# Side-chain edits to a nanobody against the probable endopeptidase Spr

A lysine on a helix marks this site on Spr, a probable endopeptidase from Gammaproteobacteria, offering a binder both a charged tip and a long nonpolar stem. The binder was a nanobody of 121 residues. All structures and outcomes described here are predictions from a structural model, plausible but not verified by measurement.

Target sequence: MRLRHLIAVALLLVLAGCSSHRAPPPSGKLSDPIYVLAQLKEQHRTWHGAPYRYGGMSRSGVDCSGFVLLTFQDRFNINLPRTTRQQANIGSPVSRTELMPGDLVFFKTGRGENGLHVGIYDADGNFLHASTSKGVMTSSLDSPYWKSAYWQSRRL

Starting nanobody: QVQLVESGGGLVQAGGSLRLSCAASGYTLSDYDLGWFRQAPGKEREGVAAMPSLSGKLLYADSVKGRFTISRDKGKNTVYLQMDSLKPEDTATYYCAALSNSPSEELAHHWGQGTQVTVSS

Folding the sequences together gives this model.
């Protein structure tokens, strides 16, 4: 049977900042981390082969913040701002050790949109993004390049 | 091609335990994130637990954390869900899933047929 399935949406704030050292839990459809993980893998398969294009917003060409925007809109019904810089200011800060599927990871790469880059945390140190050199792919936060470029993470 | 077969479901009284098994064939375990979902009548399917490939951090739904444990037997291609301190709210059909990490796979998820768990009080 072909898997169309699945979308069972499981169906799927904050003590951040003042006296808590823990990131707030995910909200809305992001609150089911197993569902989010499944959706991100389906998103990767759907966008496989999509090349990078500055300003792009389609599978024929997409930039990093465009890919993140479209993923959240299509998979989670969450509207994000268009640019990487704007996306870097939403939600709540999350430490590298507290990352959950669906958290946004940000980098200072010196390439792409004003030297900034964004992806979506998957699991096991991996994130899904539109790479400037290779298009939509999964990369590791632990690789030398991405480790050195890492800036911050955000949870919506 | 990937095939997943669940077993170990049944009827149990509240407070009891069950161990679900998912026998997997037709794939290499290192390339899949393995997990359990459940669906109760009239409700949407929800995630229960996941084991990202290799040595990833385990994921649990808040409702089962501390009561359920996902594990696997690397030598036998089998994934387990140990369910302790069962509650009537845990009554559902439980599905095993293999989530491919390769974008070239035909479909994102492979699902078992499901095994019924019924918790009576």
């Amino acid at each position: 049977m072909r898997l169309r399935h699945l979308i069972a949406v499981a169906l799927l704030l904050v003590l951040a900042g003042c006296s808590s050292h823990r990131a707030p839990p995910p909200s809305g459809k992001l609150s089911d981390p197993i569902y989010v993980l499944a959706q991100l893998k389906e998103q990767h398969r759907t966008w496989h082969g999509a090349p990078y294009r500055y300003g792009g917003m389609s599978r024929s060409g997409v930039d990093c913040s465009g890919f993140v925007l479209l993923t959240f809109q299509d998979r989670f019904n969450i509207n994000l701002p268009r640019t990487t810089r704007q996306q870097a200011n939403i939600g709540s800060p999350v430490s590298r050790t507290e990352l959950m599927p669906g958290d946004l990871v940000f980098f200072k790469t010196g390439r792409g949109e004003n030297g900034l880059h964004v992806g979506i945390y998957d699991a096991d140190g991996n994130f899904l993004h539109a790479s400037t050199s290779k298009g939509v792919m999964t990369s590791s936060l632990d690789s030398p390049y991405w480790k050195s470029a890492y800036w911050q993470s955000r949870r919506l | 091609q990937v095939q997943l077969v669940e077993s170990g479901g049944g009827l149990v009284q509240a407070g009891g335990s069950l161990r679900l098994s998912c026998a997997a064939s037709g794939y290499t375990l290192s390339d899949y994130d393995l997990g359990w979902f459940r669906q109760a009548p009239g409700k949407e399917r929800e995630g229960v637990a996941a084991m990202p490939s290799l040595s990833g951090k385990l994921l649990y739904a808040d409702s089962v954390k501390g009561r359920f444990t996902i594990s696997r037997d690397k030598g036998k291609n089998t994934v387990y869900l140990q369910m302790d301190s069962l509650k009537p709210e845990d009554t559902a059909t439980y599905y095993c899933a293999a989530l491919s990490n390769s974008p070239s796979e035909e479909l994102a998820h492979h699902w078992g047929q499901g095994t019924q768990v019924t918790v009576s009080s």

Residues are numbered sequentially along each chain, without an antibody numbering scheme. At the start, the lysine, K41, formed a salt bridge with binder D33 in CDR1. Binder F37, A50 and L59 gathered around target I34, while CDR3 ran along target A38, K41, H44, R45 and H48. Each round edited the best design so far and was compared with it.

## CDR2 and CDR3 along the helical face

In round 1, L59P+E105Q was predicted to impair binding severely. L59, in CDR2, had rested against target I34 and P101, whereas proline reached only P33. In CDR3, Q105 lost the backbone hydrogen bond that E105 had made to target R45. Proline is short and can disrupt a strand, but the paired edits left its share of the damage uncertain. Neither was kept.

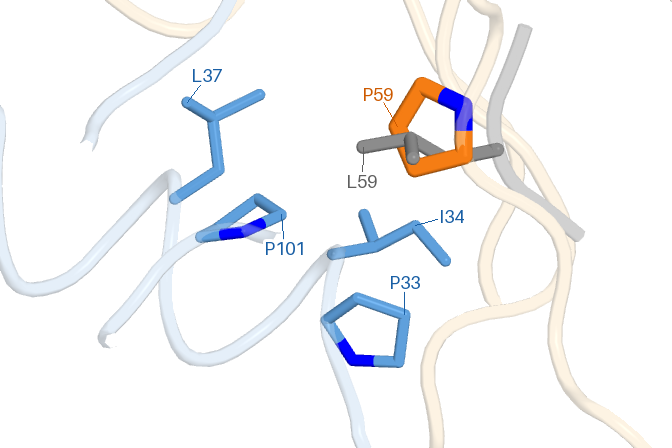
L59P is shown by target P33, I34, L37 and P101, with the old side chain gray, the new one orange and target residues blue. These views use one predicted model apiece and draw its polar contacts as dashes; some don't hold up in repeat predictions, and the text doesn't count them.

Round 2 tested L59M, which was predicted to be tolerated. Methionine preserved the contacts with target I34 and P101 and added P33, suggesting that a flexible hydrophobic chain could stand in for leucine. Binder E105 and E106 lost their backbone bonds to R45 without an evident net cost. With no gain, L59 stayed.

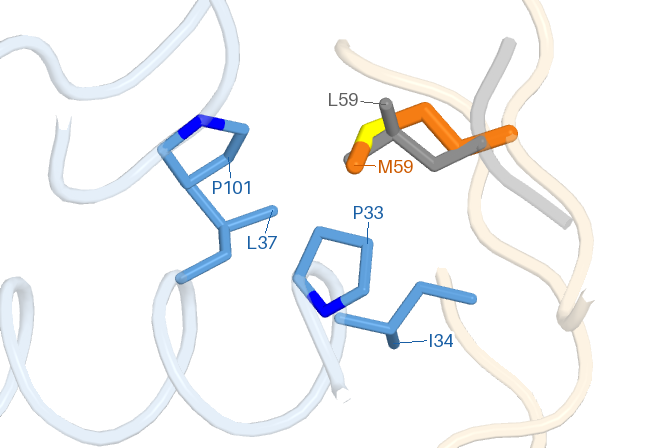
L59M is shown with target P33, I34, L37 and P101.

P103Y+E106W, the CDR3 edits of round 3, were predicted to be damaging. Tyrosine lay against target H44 and H48 as proline had, but tryptophan found no stable partner. The backbone bonds from binder positions 106 and 107 to R45 disappeared. The added bulk may have displaced the loop, and the pair was dropped.

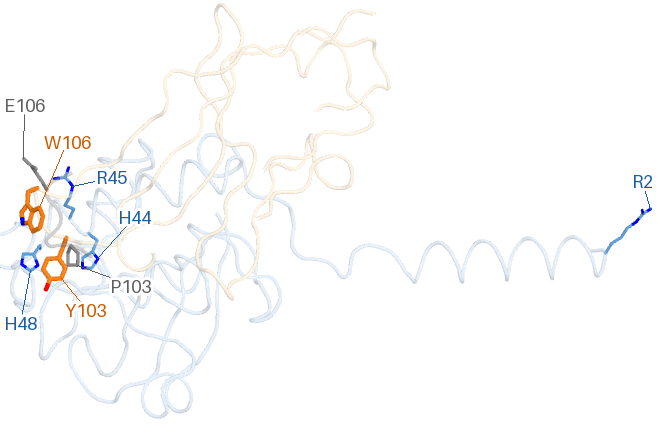
P103Y+E106W is shown with target R2, H44, R45 and H48.

For S55E in round 4, the prediction was essentially unchanged binding. This CDR2 serine had only grazed target D124, and glutamate made no lasting contact. There was apparently little to lose in this pose, and serine was retained.

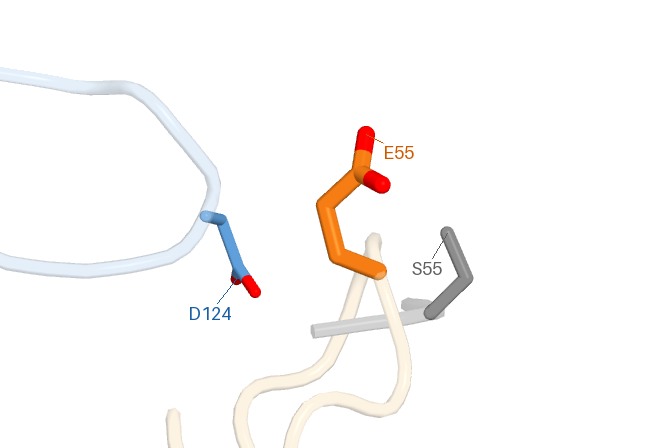
S55E is shown with target D124.

Round 5 introduced P103V, which was predicted to improve binding. Valine kept proline's contacts with target H44 and H48 and also reached R45. Binder S104 gained a backbone bond to R45 as E105 and E106 lost theirs. A small branched side chain, free of proline's ring, may have let CDR3 settle more comfortably against the helix. P103V was carried forward.

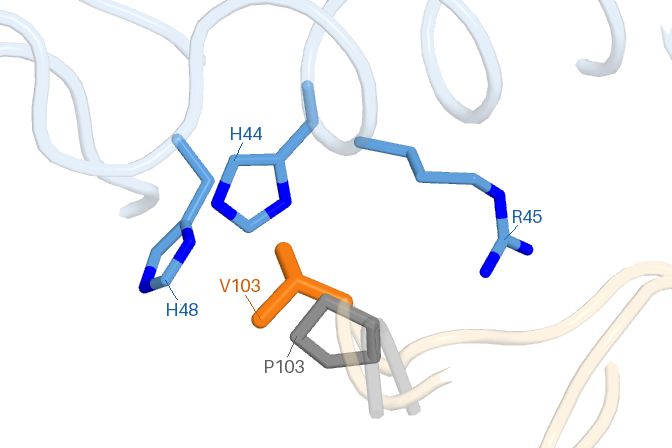
P103V is shown with target H44, R45 and H48.

## CDR2 beside target A123 and D124

In round 6, P52L+H109S was predicted to be advantageous. Leucine extended the CDR2 contact from target A123 to D124, while serine in CDR3 largely gave up histidine's contact with K41. The pose shifted: binder S55 now hydrogen-bonded to D124, and framework F37 met target A38. Leucine's longer reach plausibly helped, though neither edit was tested alone. Both entered the best design so far.

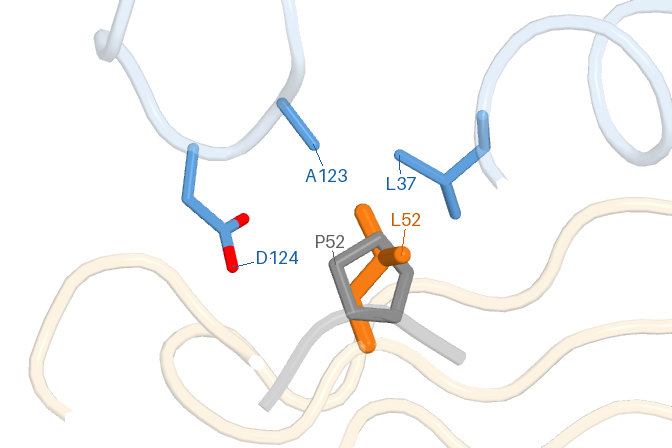
P52L is shown with target L37, A123 and D124.

Round 7 combined L52W+S55E and was predicted to impair binding greatly. Tryptophan left target A123 and D124 for L37 and K41, and glutamate lost serine's hydrogen bond to D124. Although neutral in round 4, S55E now removed a polar contact and put an acid in a position that had faced another acid. That, the bulky indole, or both could explain the result. The pair was discarded.

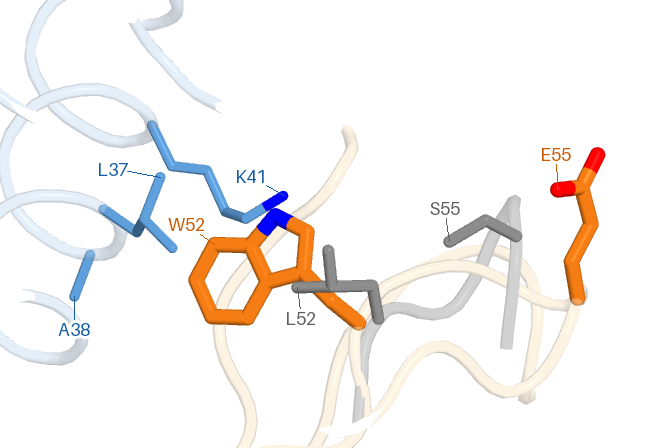
L52W+S55E is shown with target L37, A38 and K41, the old binder laid onto the new pose.

S55Y+L99S followed in round 8 and was predicted to be highly damaging. The model could not place this variant reliably, so its contacts were unknown. The edits removed the serine that bonded to target D124 and the CDR3 leucine that covered L37 and A38. Either loss could have mattered, and neither edit was adopted.

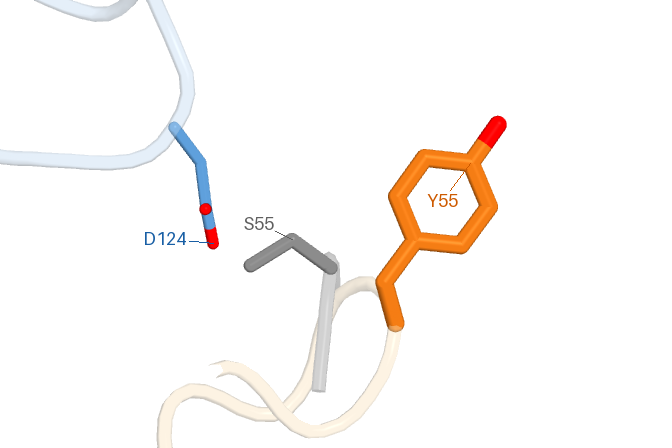
S55Y is shown with target D124, the variant laid onto the earlier design's pose.

L52Y, in round 9, was predicted to leave binding about the same. Tyrosine held leucine's contacts with target A123 and D124 and added L37. The position could therefore accommodate an aromatic ring, which suggested that round 7 was not simply a matter of aromaticity. L52 remained.

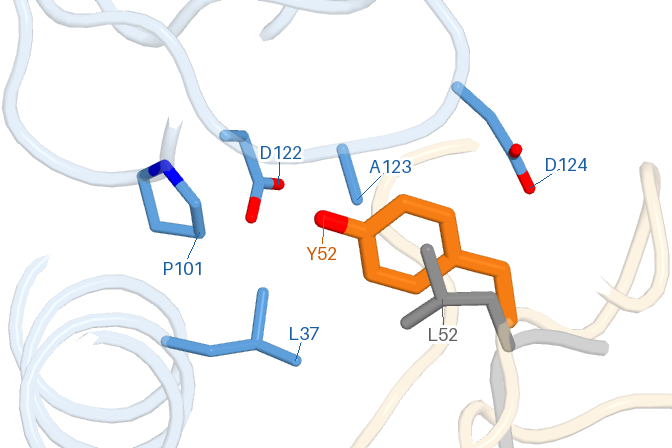
L52Y is shown with target L37, P101, D122, A123 and D124.

## The CDR loops around target K41 and R45

Round 10 made L107Q+S109Q in CDR3, a pair predicted to impair binding. L107 had lain against target R45 and H48, and glutamine engaged neither. Q109 gained a hydrogen bond to target E42, but binder L52 came away from A123 and D124. The new polar contact apparently did not repay the lost packing, and the edits were set aside.

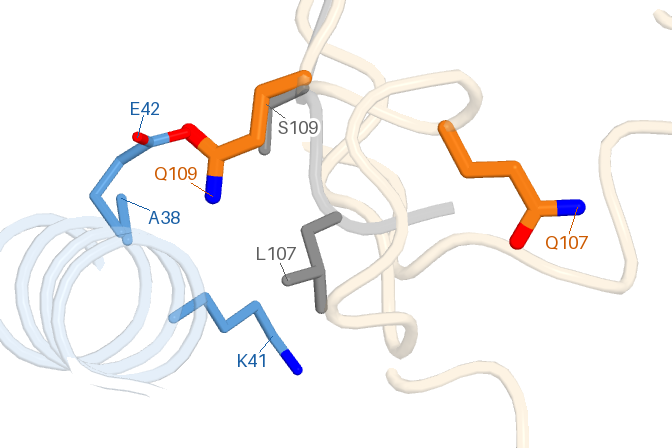
L107Q+S109Q is shown with target A38, K41 and E42, the old binder laid onto the new pose.

In round 11, D33N+N101Q was predicted to be damaging. Neutral asparagine gave up the salt bridge to target K41, while position 101 in CDR3 only brushed that lysine before and after. Binder S102 also lost target N126 and T138. The salt bridge probably outweighed any repulsion between D33 and nearby target D124, although D33N was not isolated. Both original residues stayed.

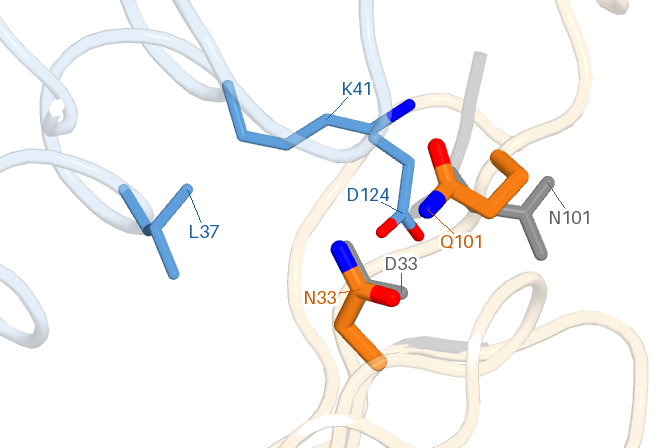
D33N+N101Q is shown with target L37, K41 and D124.

The edits of round 12, S55W+L107Y, were predicted to impair binding. Tryptophan leaned against target D124 without serine's hydrogen bond, and tyrosine lost H48 and scarcely reached R45. As in round 10, binder L52 left A123 and D124. Large rings seemed a poor substitute at one or both positions, and neither was kept.

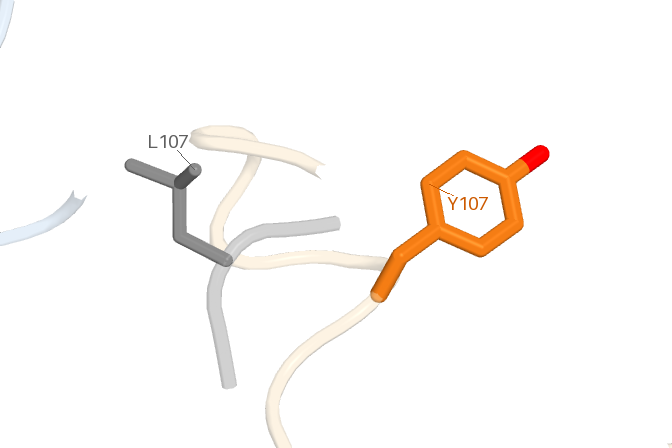
L107Y is shown with the old binder laid onto the new pose and no target residue near enough to be drawn.

Round 13 tested S100L in CDR3, and it was predicted to be damaging. Serine had made a backbone hydrogen bond to target K41, whereas leucine made only a marginal contact. Binder L52 and L54 also lost their hold on D124. The larger side chain may have shifted the loop and, with it, CDR2. The edit was rejected.

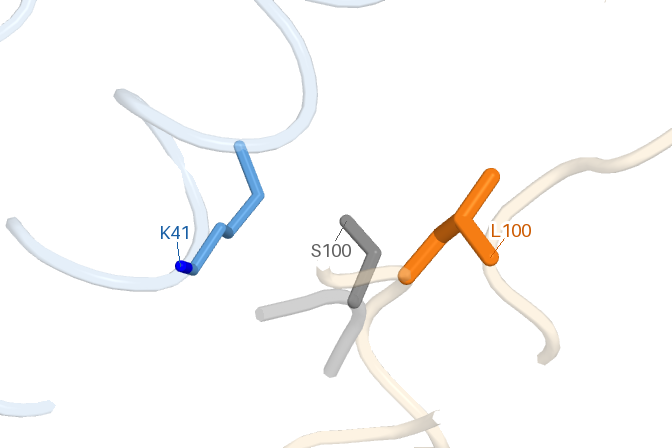
S100L is shown with target K41.

S53G+S100P, in round 14, was predicted to improve binding. Glycine in CDR2 gave up a faint contact with target D124, and proline preserved the backbone bond to K41. Binder S102 lost its packing against target N126 and T138, so the contacts did not explain the gain. Proline may have stiffened CDR3 in a suitable shape, or glycine may have eased the CDR2 turn. Both were carried forward.

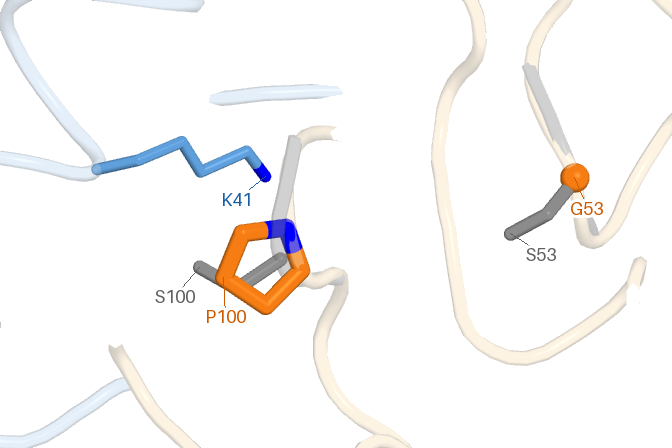
S53G+S100P is shown with target K41.

In round 15, L99H was predicted to impair binding severely. Leucine had covered target L37, A38 and the side of K41, and histidine lost L37. Binder L52 also lost A123, while S109 gained a hydrogen bond to E42. A flat, polar ring probably suited this hydrophobic patch poorly, consistent with the result for the pair containing L99S. Leucine was retained.

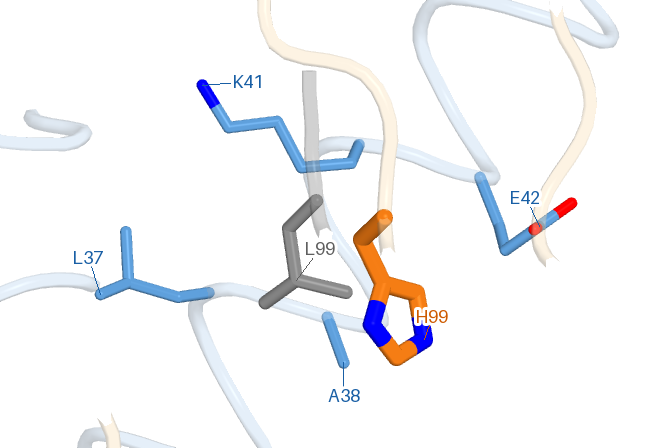
L99H is shown with target L37, A38, K41 and E42.

## The assembled interface

The best design overall came from round 14 and carried P52L+S53G+S100P+P103V+H109S. It was predicted to bind far better than the starting nanobody, and its interface was modelled with confidence.

Final nanobody: QVQLVESGGGLVQAGGSLRLSCAASGYTLSDYDLGWFRQAPGKEREGVAAMLGLSGKLLYADSVKGRFTISRDKGKNTVYLQMDSLKPEDTATYYCAALPNSVSEELASHWGQGTQVTVSS

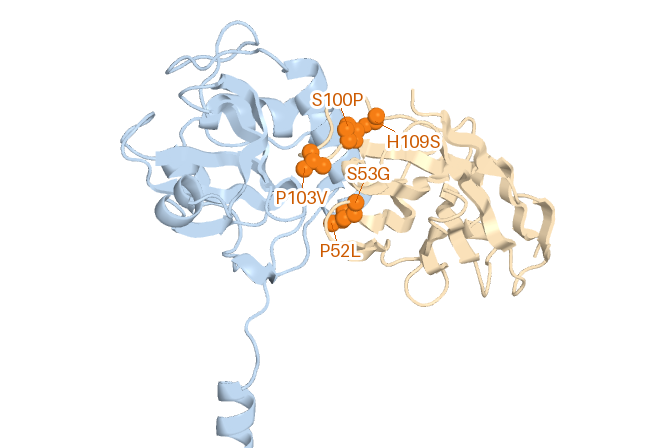
The final complex is shown with the target pale blue, the binder pale orange and the side chains that differ from the start as orange spheres.

## What Spr wants from a binder

The predictions favor hydrophobic cover along the target's helical face. Leucine at binder position 99, over L37, A38 and K41, had the clearest support. Leucine at 107 lay against H44, R45 and H48, and leucine or methionine at 59 joined F37 and A50 around target I34. At 52, leucine or tyrosine suited A123 and D124. Valine was preferred to proline at 103, although it was not among the final contacts.

The favored polar partners are an acid at binder position 33 for target K41, a compact serine or proline at 100 that preserves the backbone bond to that lysine, and serine at 55 for D124. Untested contacts in the final model linked binder E44 to target K29, G47 to D32, and S102 to N126.

The predictions argue against histidine at 99 and leucine at 100. On the weaker evidence of paired edits, they also disfavor proline at 59, loss of the charge at 33, bulky rings at 55, and glutamine or tyrosine at 107. New hydrogen bonds to target E42 did not make up for lost packing.